Researcher: A leucine on a target loop meets four side chains of this 87-residue minibinder. The target is a DUF4279 domain-containing protein from Actinomycetes.

Target: MAVCFELVVNFGDDAEAAQAAARIDPKPWVLRAGAHRVPLHRPLLAKVGSYIELSILPVAVSWHCGLDGSLPRFELTAADLTELGHQLYELLAQFHGYVAAKVGWDPESLLDPAELRCEWSDELNEGSIHGLVLSEKLHAELDLSADYEVFRPG

Starting binder: MSLSEEELDMVSEKIKESIEEQFGIDVEDYDLEILAVRERLEYYRLYVKFFRRSDRDDFYAFQVILDKETLEIDIINLVFSSDDKYQ

Predicted starting complex, target first:
């Protein structure tokens, strides 16, 4: 079963913001993870249910994933993955107009406000969804007691 | 997994047709492998590999979003193409 490591971004209904983010050329983006230099796949933009989603996948990092074909998977430690994740959050800082974002393993279910309200409400209120970034508006709409990184448009 | 074997077969044929229409790929000699299925509230997210039967290194990888109720394809995104490895 494939497990994808990625940055996933929820742009709500803001197609222009999502398309602007998706036009970032990934070729100059070679991320560092320990001794490894990790390229990115092309951004994947899709309408998923009620919102527009952007996915950024590092090449050859995911587990049991045929998406990279015969490319050998990088042998990354936990510290390497953390470093890679931090660089994906640095890339996220160049995007504008998003509602929620997260880096991690198969993170997409944690970006749907309907699922957050219904399926993940305990985890959300406990602050146990590490790395979750929320817009100021969504944070307020969810009426959260726990602190999360709050996005402000730069 | 909520998709039956019959549903997966039907969806696979729809995906092949859509790949041919959207990407201009002659699907005659290719097989499709479903790499992952993620069930969400209103949709399925699939990752699929579309490869030549005689040479599995001649392949495409796609992200596919299916409407959960109708099983119609909302979008197919190309993730990777073996043809692009020379660029």

Modeller: That is the target's Leu67. Every structure here, and every gain, loss or tie, is a computed estimate rather than a measurement.

Researcher: The first mutant has Y47H and D57E. Binder Tyr47 rests on Leu67, while Asp57 grazes target Ser70. Do these edits reduce predicted affinity?

Modeller: Yes, sharply, and no reliable pose emerges. Histidine may cover the leucine poorly, but the two edits can't be separated.

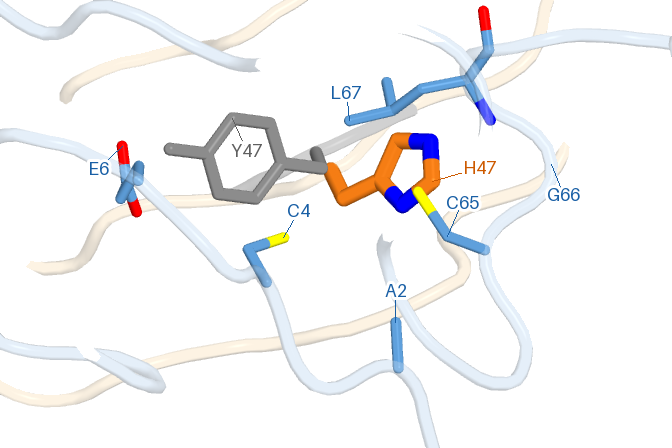
Y47H overlaid on the parent's pose near target Gly66 and Leu67, with the old side chain gray, the new one orange and target residues blue. These views use one predicted model apiece and draw its polar contacts as dashes; only those that persist from model to model count as bonds in the text.

Researcher: Binder Tyr43 touches target Val48, and Arg45 forms salt bridges with target Glu53 and Glu108. Do Y43H and R45K impair predicted binding?

Modeller: Yes, it is impaired. The pose is too uncertain to suggest why.

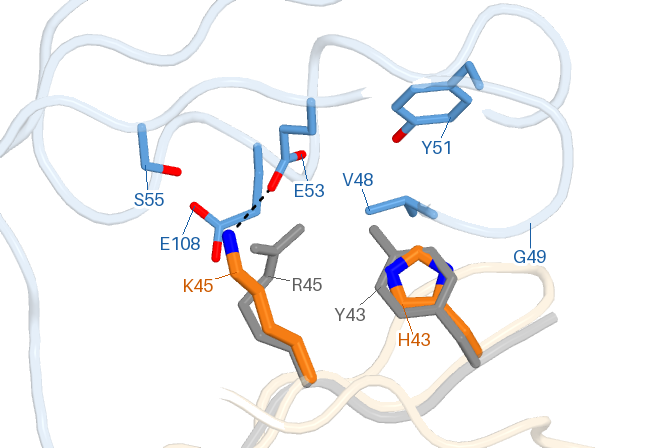
Y43H and R45K near target Val48, Glu53 and Glu108.

Researcher: Binder Leu35 lies against target Gly66 and Leu67. Asn77 touches target Leu44 and hydrogen-bonds to the Leu45 backbone. Do L35I and N77D make the modelled binder stickier?

Modeller: No, far less sticky, with no dependable pose. Aspartate lacks asparagine's hydrogen-bond donor, which could matter, though L35I may contribute.

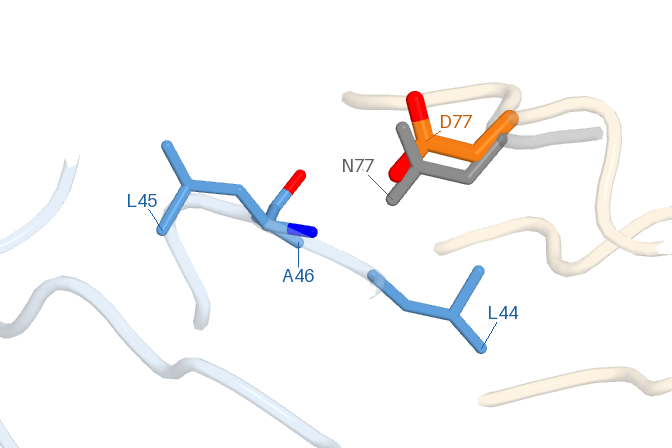
N77D overlaid on the parent's pose beside target Leu44 and Leu45.

Researcher: Binder Leu41, on a loop, skims target Ala114 and Glu115, while Ile75, on a strand, contacts target Ala46. What's the predicted outcome of L41R with I75S?

Modeller: An improvement, so this becomes the parent sequence. Arg41 settles against Glu115, and Ser75 keeps Ala46 while hydrogen-bonding to the target's Lys47 backbone. A positive charge near acidic residues and a hydroxyl beside a strand could both help.

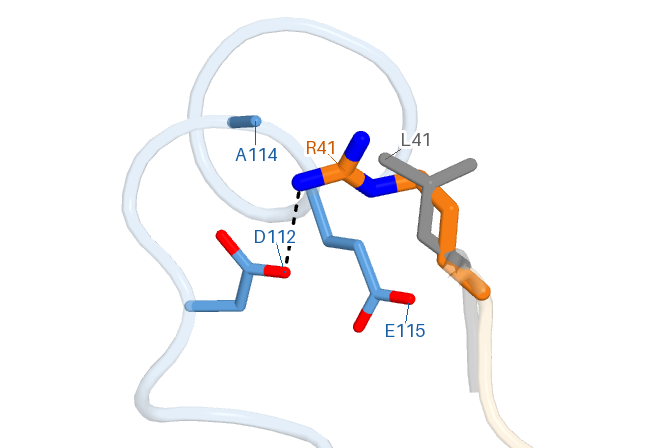
L41R near target Asp112, Ala114 and Glu115.

Researcher: Binder Arg45 pairs with the two glutamates, and Gln63 touches target Leu44. Do R45K and Q63M reduce expected affinity?

Modeller: Yes, they reduce it. Lys45 keeps both salt bridges but packs less against Glu108, and Met63 still meets Leu44. Contacts with target Ala2, Ala46 and Leu67 drop away, suggesting a shifted fit.

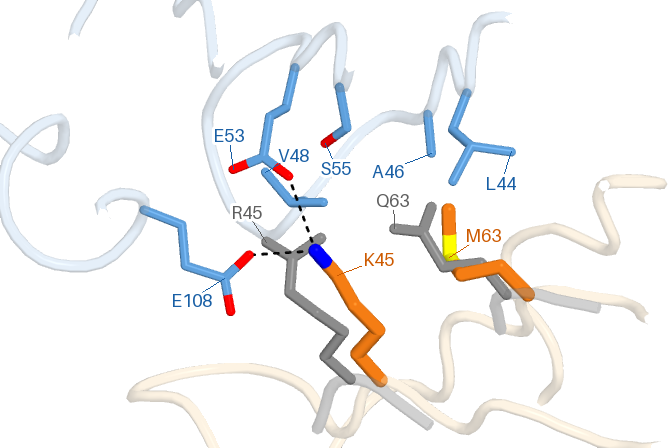
R45K and Q63M near target Leu44, Glu53 and Glu108.

Researcher: Binder Ala61, on a strand, touches target Leu67. Does A61I impair modelled binding?

Modeller: No, it improves it, and the edit joins the parent sequence. Ile61 meets the same leucine, probably offering more nonpolar surface, with branching near the backbone that suits a strand.

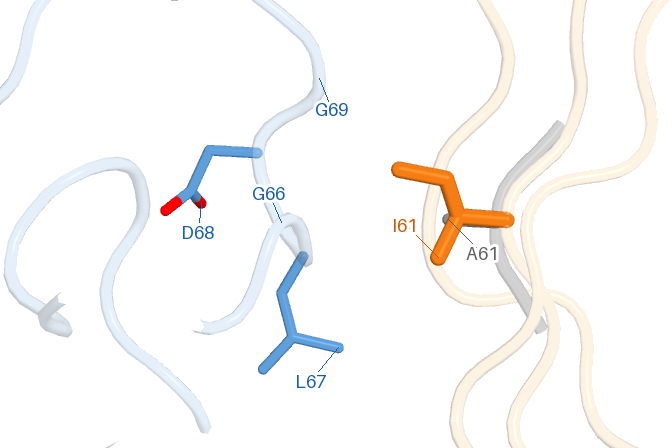
A61I beside target Leu67.

Researcher: Binder Arg45 now pairs with Glu53 and leans on Glu108. Is R45K alone predicted to make the binder stickier?

Modeller: No, about equally sticky, so arginine stays. Lys45 bridges to both glutamates, suggesting that either positive side chain serves here.

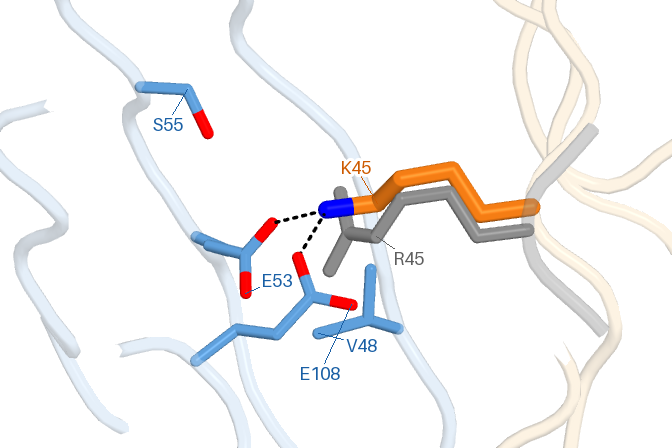
R45K near target Glu53 and Glu108.

Researcher: Binder Leu35 now contacts just target Gly66. What's the computed outcome of L35E?

Modeller: No meaningful shift, and it isn't kept. Glu35 still touches Gly66, so this position apparently needn't be hydrophobic.

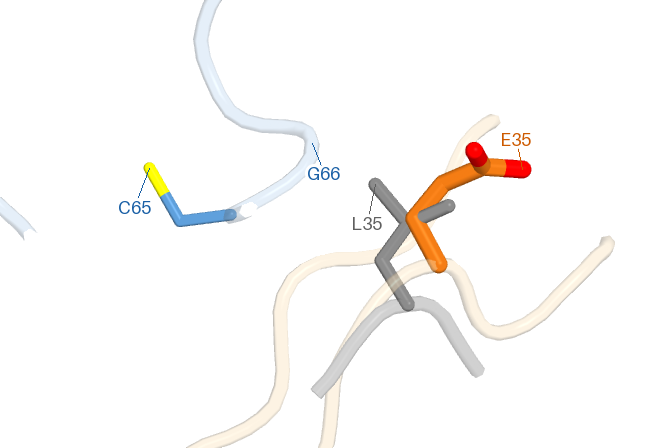
L35E beside target Cys65 and Gly66.

Researcher: Binder Leu35 sits on Gly66, and Asp74 brushes target Lys47. Do L35W and D74E reduce predicted affinity?

Modeller: Yes, they reduce it. Both keep their partners, but binder Arg41 slips off target Glu115. Tryptophan's bulk might disturb the fit, though it isn't tested alone.

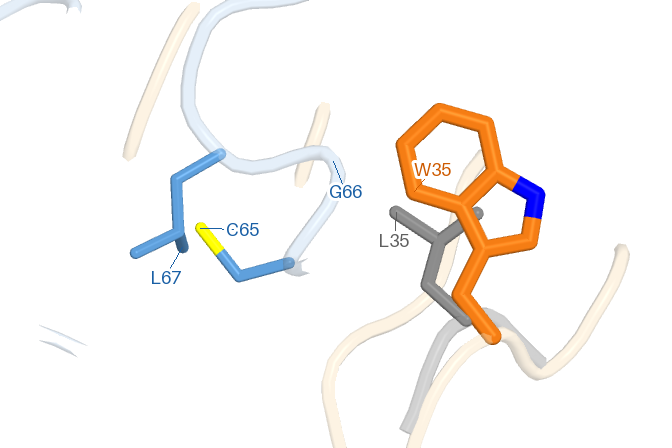
L35W near target Gly66 and Leu67.

Researcher: Binder Ile61 rests on Leu67. Does I61L impair expected binding?

Modeller: Yes, severely. Leu61 still reaches Leu67, but binder Gln63 leaves target Leu44 and Ser75 loses its hydrogen bond. Leucine is the same size but branches farther out, so its shape may push the interface askew.

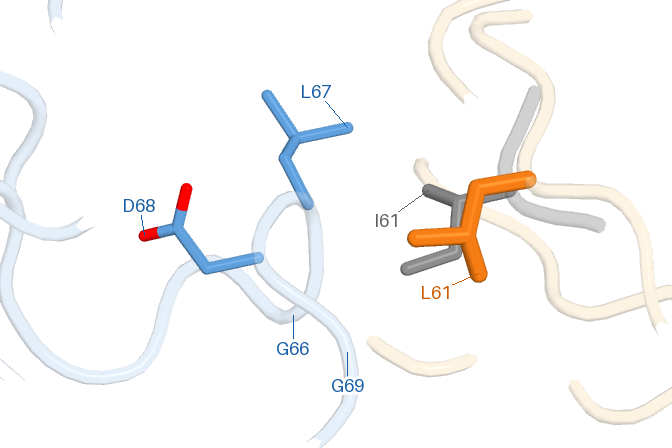
I61L beside target Leu67.

Researcher: With binder Arg45 at the glutamates and Ile61 on Leu67, do R45K and I61V make the modelled binder stickier?

Modeller: No, about equally sticky, so neither is kept. Lys45 pairs with both glutamates and Val61 touches Leu67. Valine branches where isoleucine does, which fits the shape explanation.

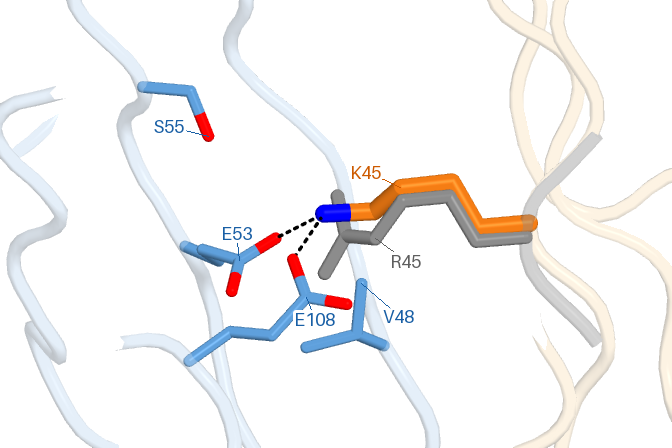
R45K with target Glu53 and Glu108.

Researcher: Binder Leu35 touches Gly66, and Tyr43 touches Val48. What's the predicted outcome of L35W with Y43H?

Modeller: A large reduction. Trp35 spreads onto target Cys65 and His43 stays on Val48, so the contacts don't explain it. Both tryptophan mutants lose ground, which suggests crowding without proving it.

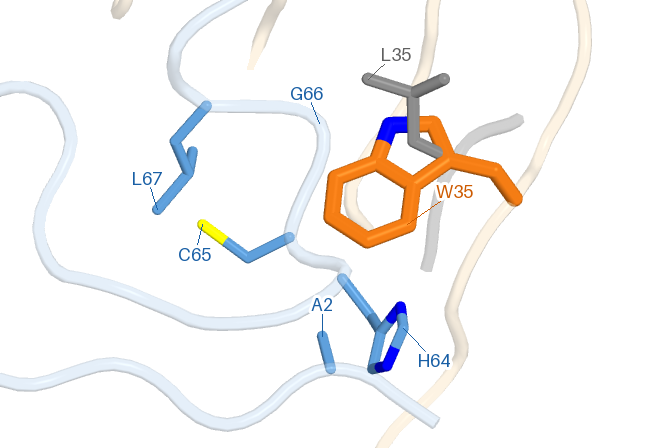
L35W near target Cys65, Gly66 and Leu67.

Researcher: Does L35M, replacing that same leucine on Gly66, reduce computed affinity?

Modeller: No, it leaves it about as is, and leucine stays. Met35 retains the contact; like glutamate, it may be flexible enough to fit.

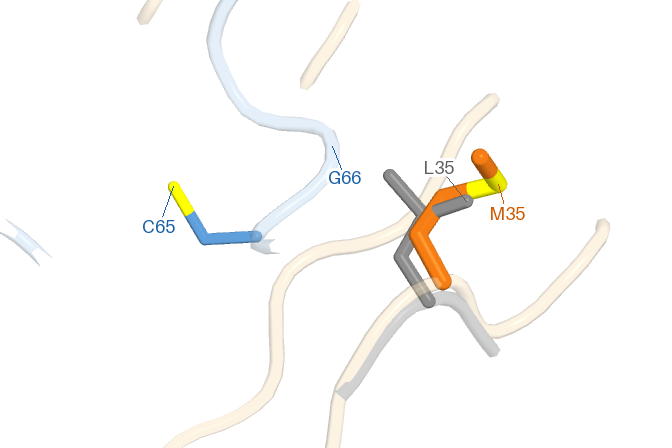
L35M beside target Cys65 and Gly66.

Researcher: Binder Arg38 forms salt bridges with target Asp106 and Glu108, and Asn77 bonds to the Leu45 backbone. Do R38E and N77Q impair predicted binding?

Modeller: Yes, badly, leaving no trustworthy pose. Glutamate would likely repel those acids, and glutamine may be too long for the backbone bond. Either could be responsible.

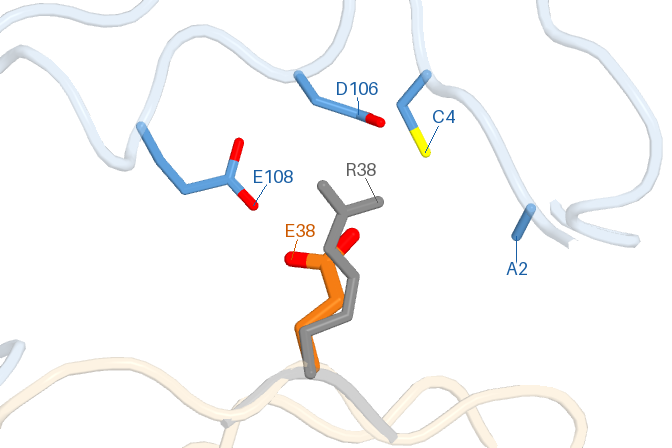
R38E overlaid on the parent's pose near target Asp106 and Glu108.

Researcher: Binder Tyr43 touches Val48, and Phe80 lies against target His41, Asp68 and Leu71. Are Y43H and F80T expected to make the binder stickier?

Modeller: Yes, stickier, and both enter the parent sequence. His43 keeps Val48, Thr80 keeps only His41, and binder Val79 and Tyr86 gain packing on that histidine. Removing the phenyl ring may let them settle closer. Y43H also appears in two losing mutants, so its own contribution is unclear.

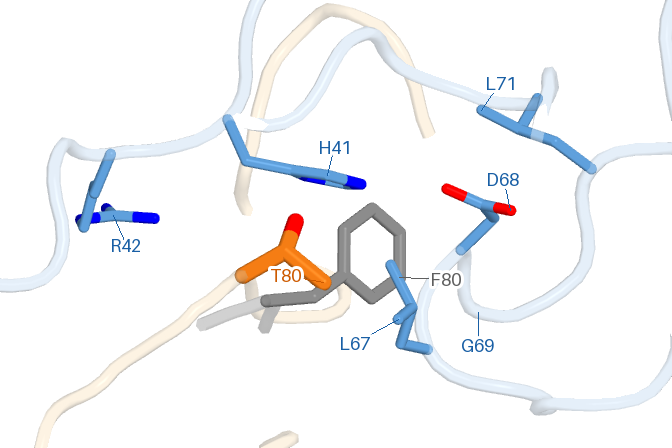
F80T near target His41, Asp68 and Leu71.

Researcher: Binder Arg38 pairs with Asp106, and Ile61 covers Leu67. What's the modelled outcome of R38G with I61T?

Modeller: A reduction. Gly38 has no lasting contact, while Thr61 touches Leu67 and hydrogen-bonds to its backbone. The binder's tail also loosens at Tyr86 and Gln87. The lost salt bridge or the more polar threonine could account for the drop.

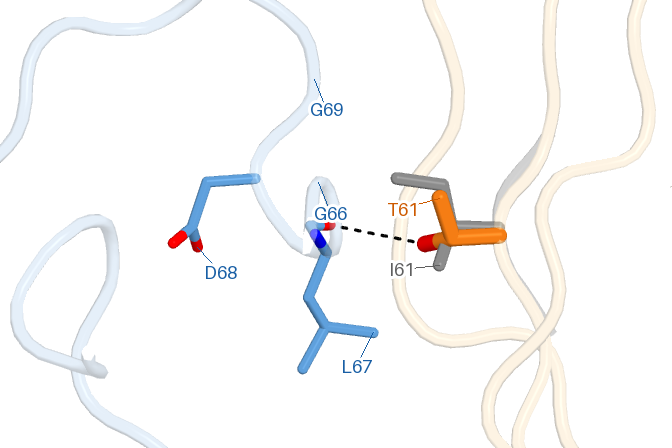
I61T beside target Leu67.

Researcher: Binder Arg52 has no regular target partner, and Ile61 sits on Leu67. Do R52K and I61V reduce predicted affinity?

Modeller: No, they leave it about as is, and neither is kept. Lys52 stays out of contact and Val61 holds Leu67, so valine again looks adequate.

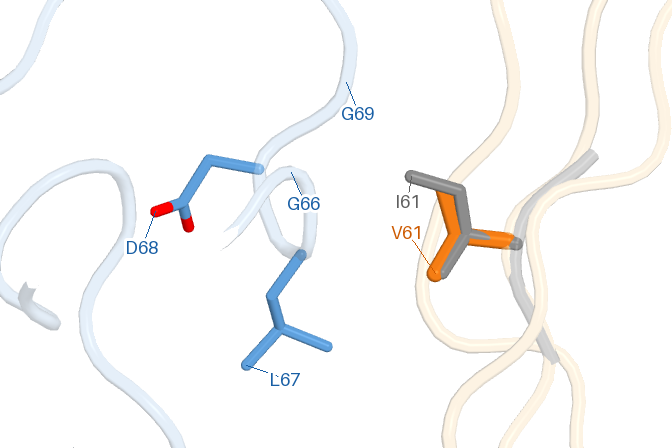
I61V beside target Leu67.

Researcher: Binder Ala36 just reaches target Ala2. Tyr86 nestles among target Pro39, His41, Val59 and Leu71, hydrogen-bonding to His41. Do A36G and Y86F impair computed binding?

Modeller: Yes, it is impaired. Gly36 makes no steady contact, and Phe86 keeps the nonpolar partners but loses His41. The missing hydroxyl may matter, though glycine could also loosen its strand.

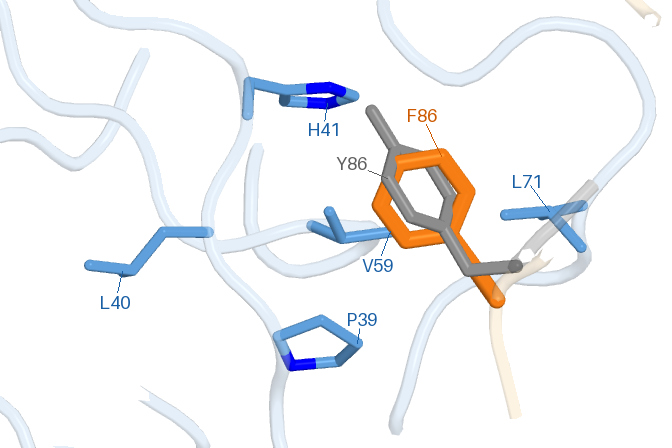
Y86F among target Pro39, His41, Val59 and Leu71.

Researcher: Which design comes out best, and what does this target want?

Modeller: The best carries L41R, Y43H, A61I, I75S and F80T. It has a confidently modelled interface and is predicted to bind far better than the start.

Best binder: MSLSEEELDMVSEKIKESIEEQFGIDVEDYDLEILAVRERREHYRLYVKFFRRSDRDDFYIFQVILDKETLEIDSINLVTSSDDKYQ

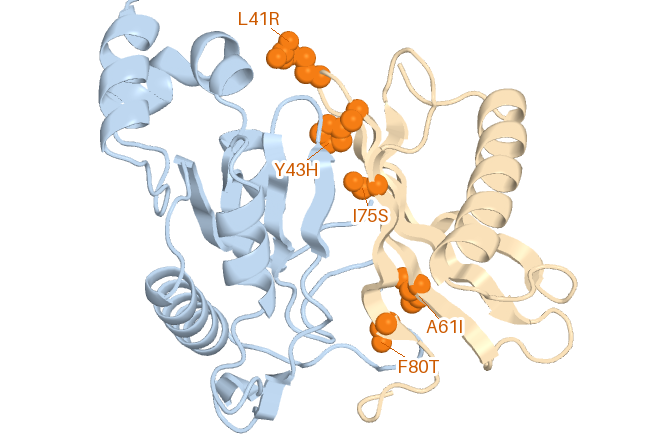
The final complex, target pale blue and binder pale orange, with side chains that differ from the start as orange spheres.

The predictions favor isoleucine or valine at binder position 61, joining Tyr47 on target Leu67. Positive side chains at binder positions 38, 41 and 45 complement target Asp106, Asp112, Glu53 and Glu108, with lysine an adequate substitute at 45. Short polar Ser75 and Asn77 bond to the backbone of the target's strand, while Tyr86, beside a small Thr80, engages target His41. Binder position 35 accepts leucine, methionine or glutamate.

The clearest thing to avoid is leucine at 61. On weaker evidence from paired edits, the predictions also disfavor tryptophan at 35, histidine at 47, methionine at 63, losing the positive charge at 38, replacing Asn77 and removing the hydroxyl of Tyr86.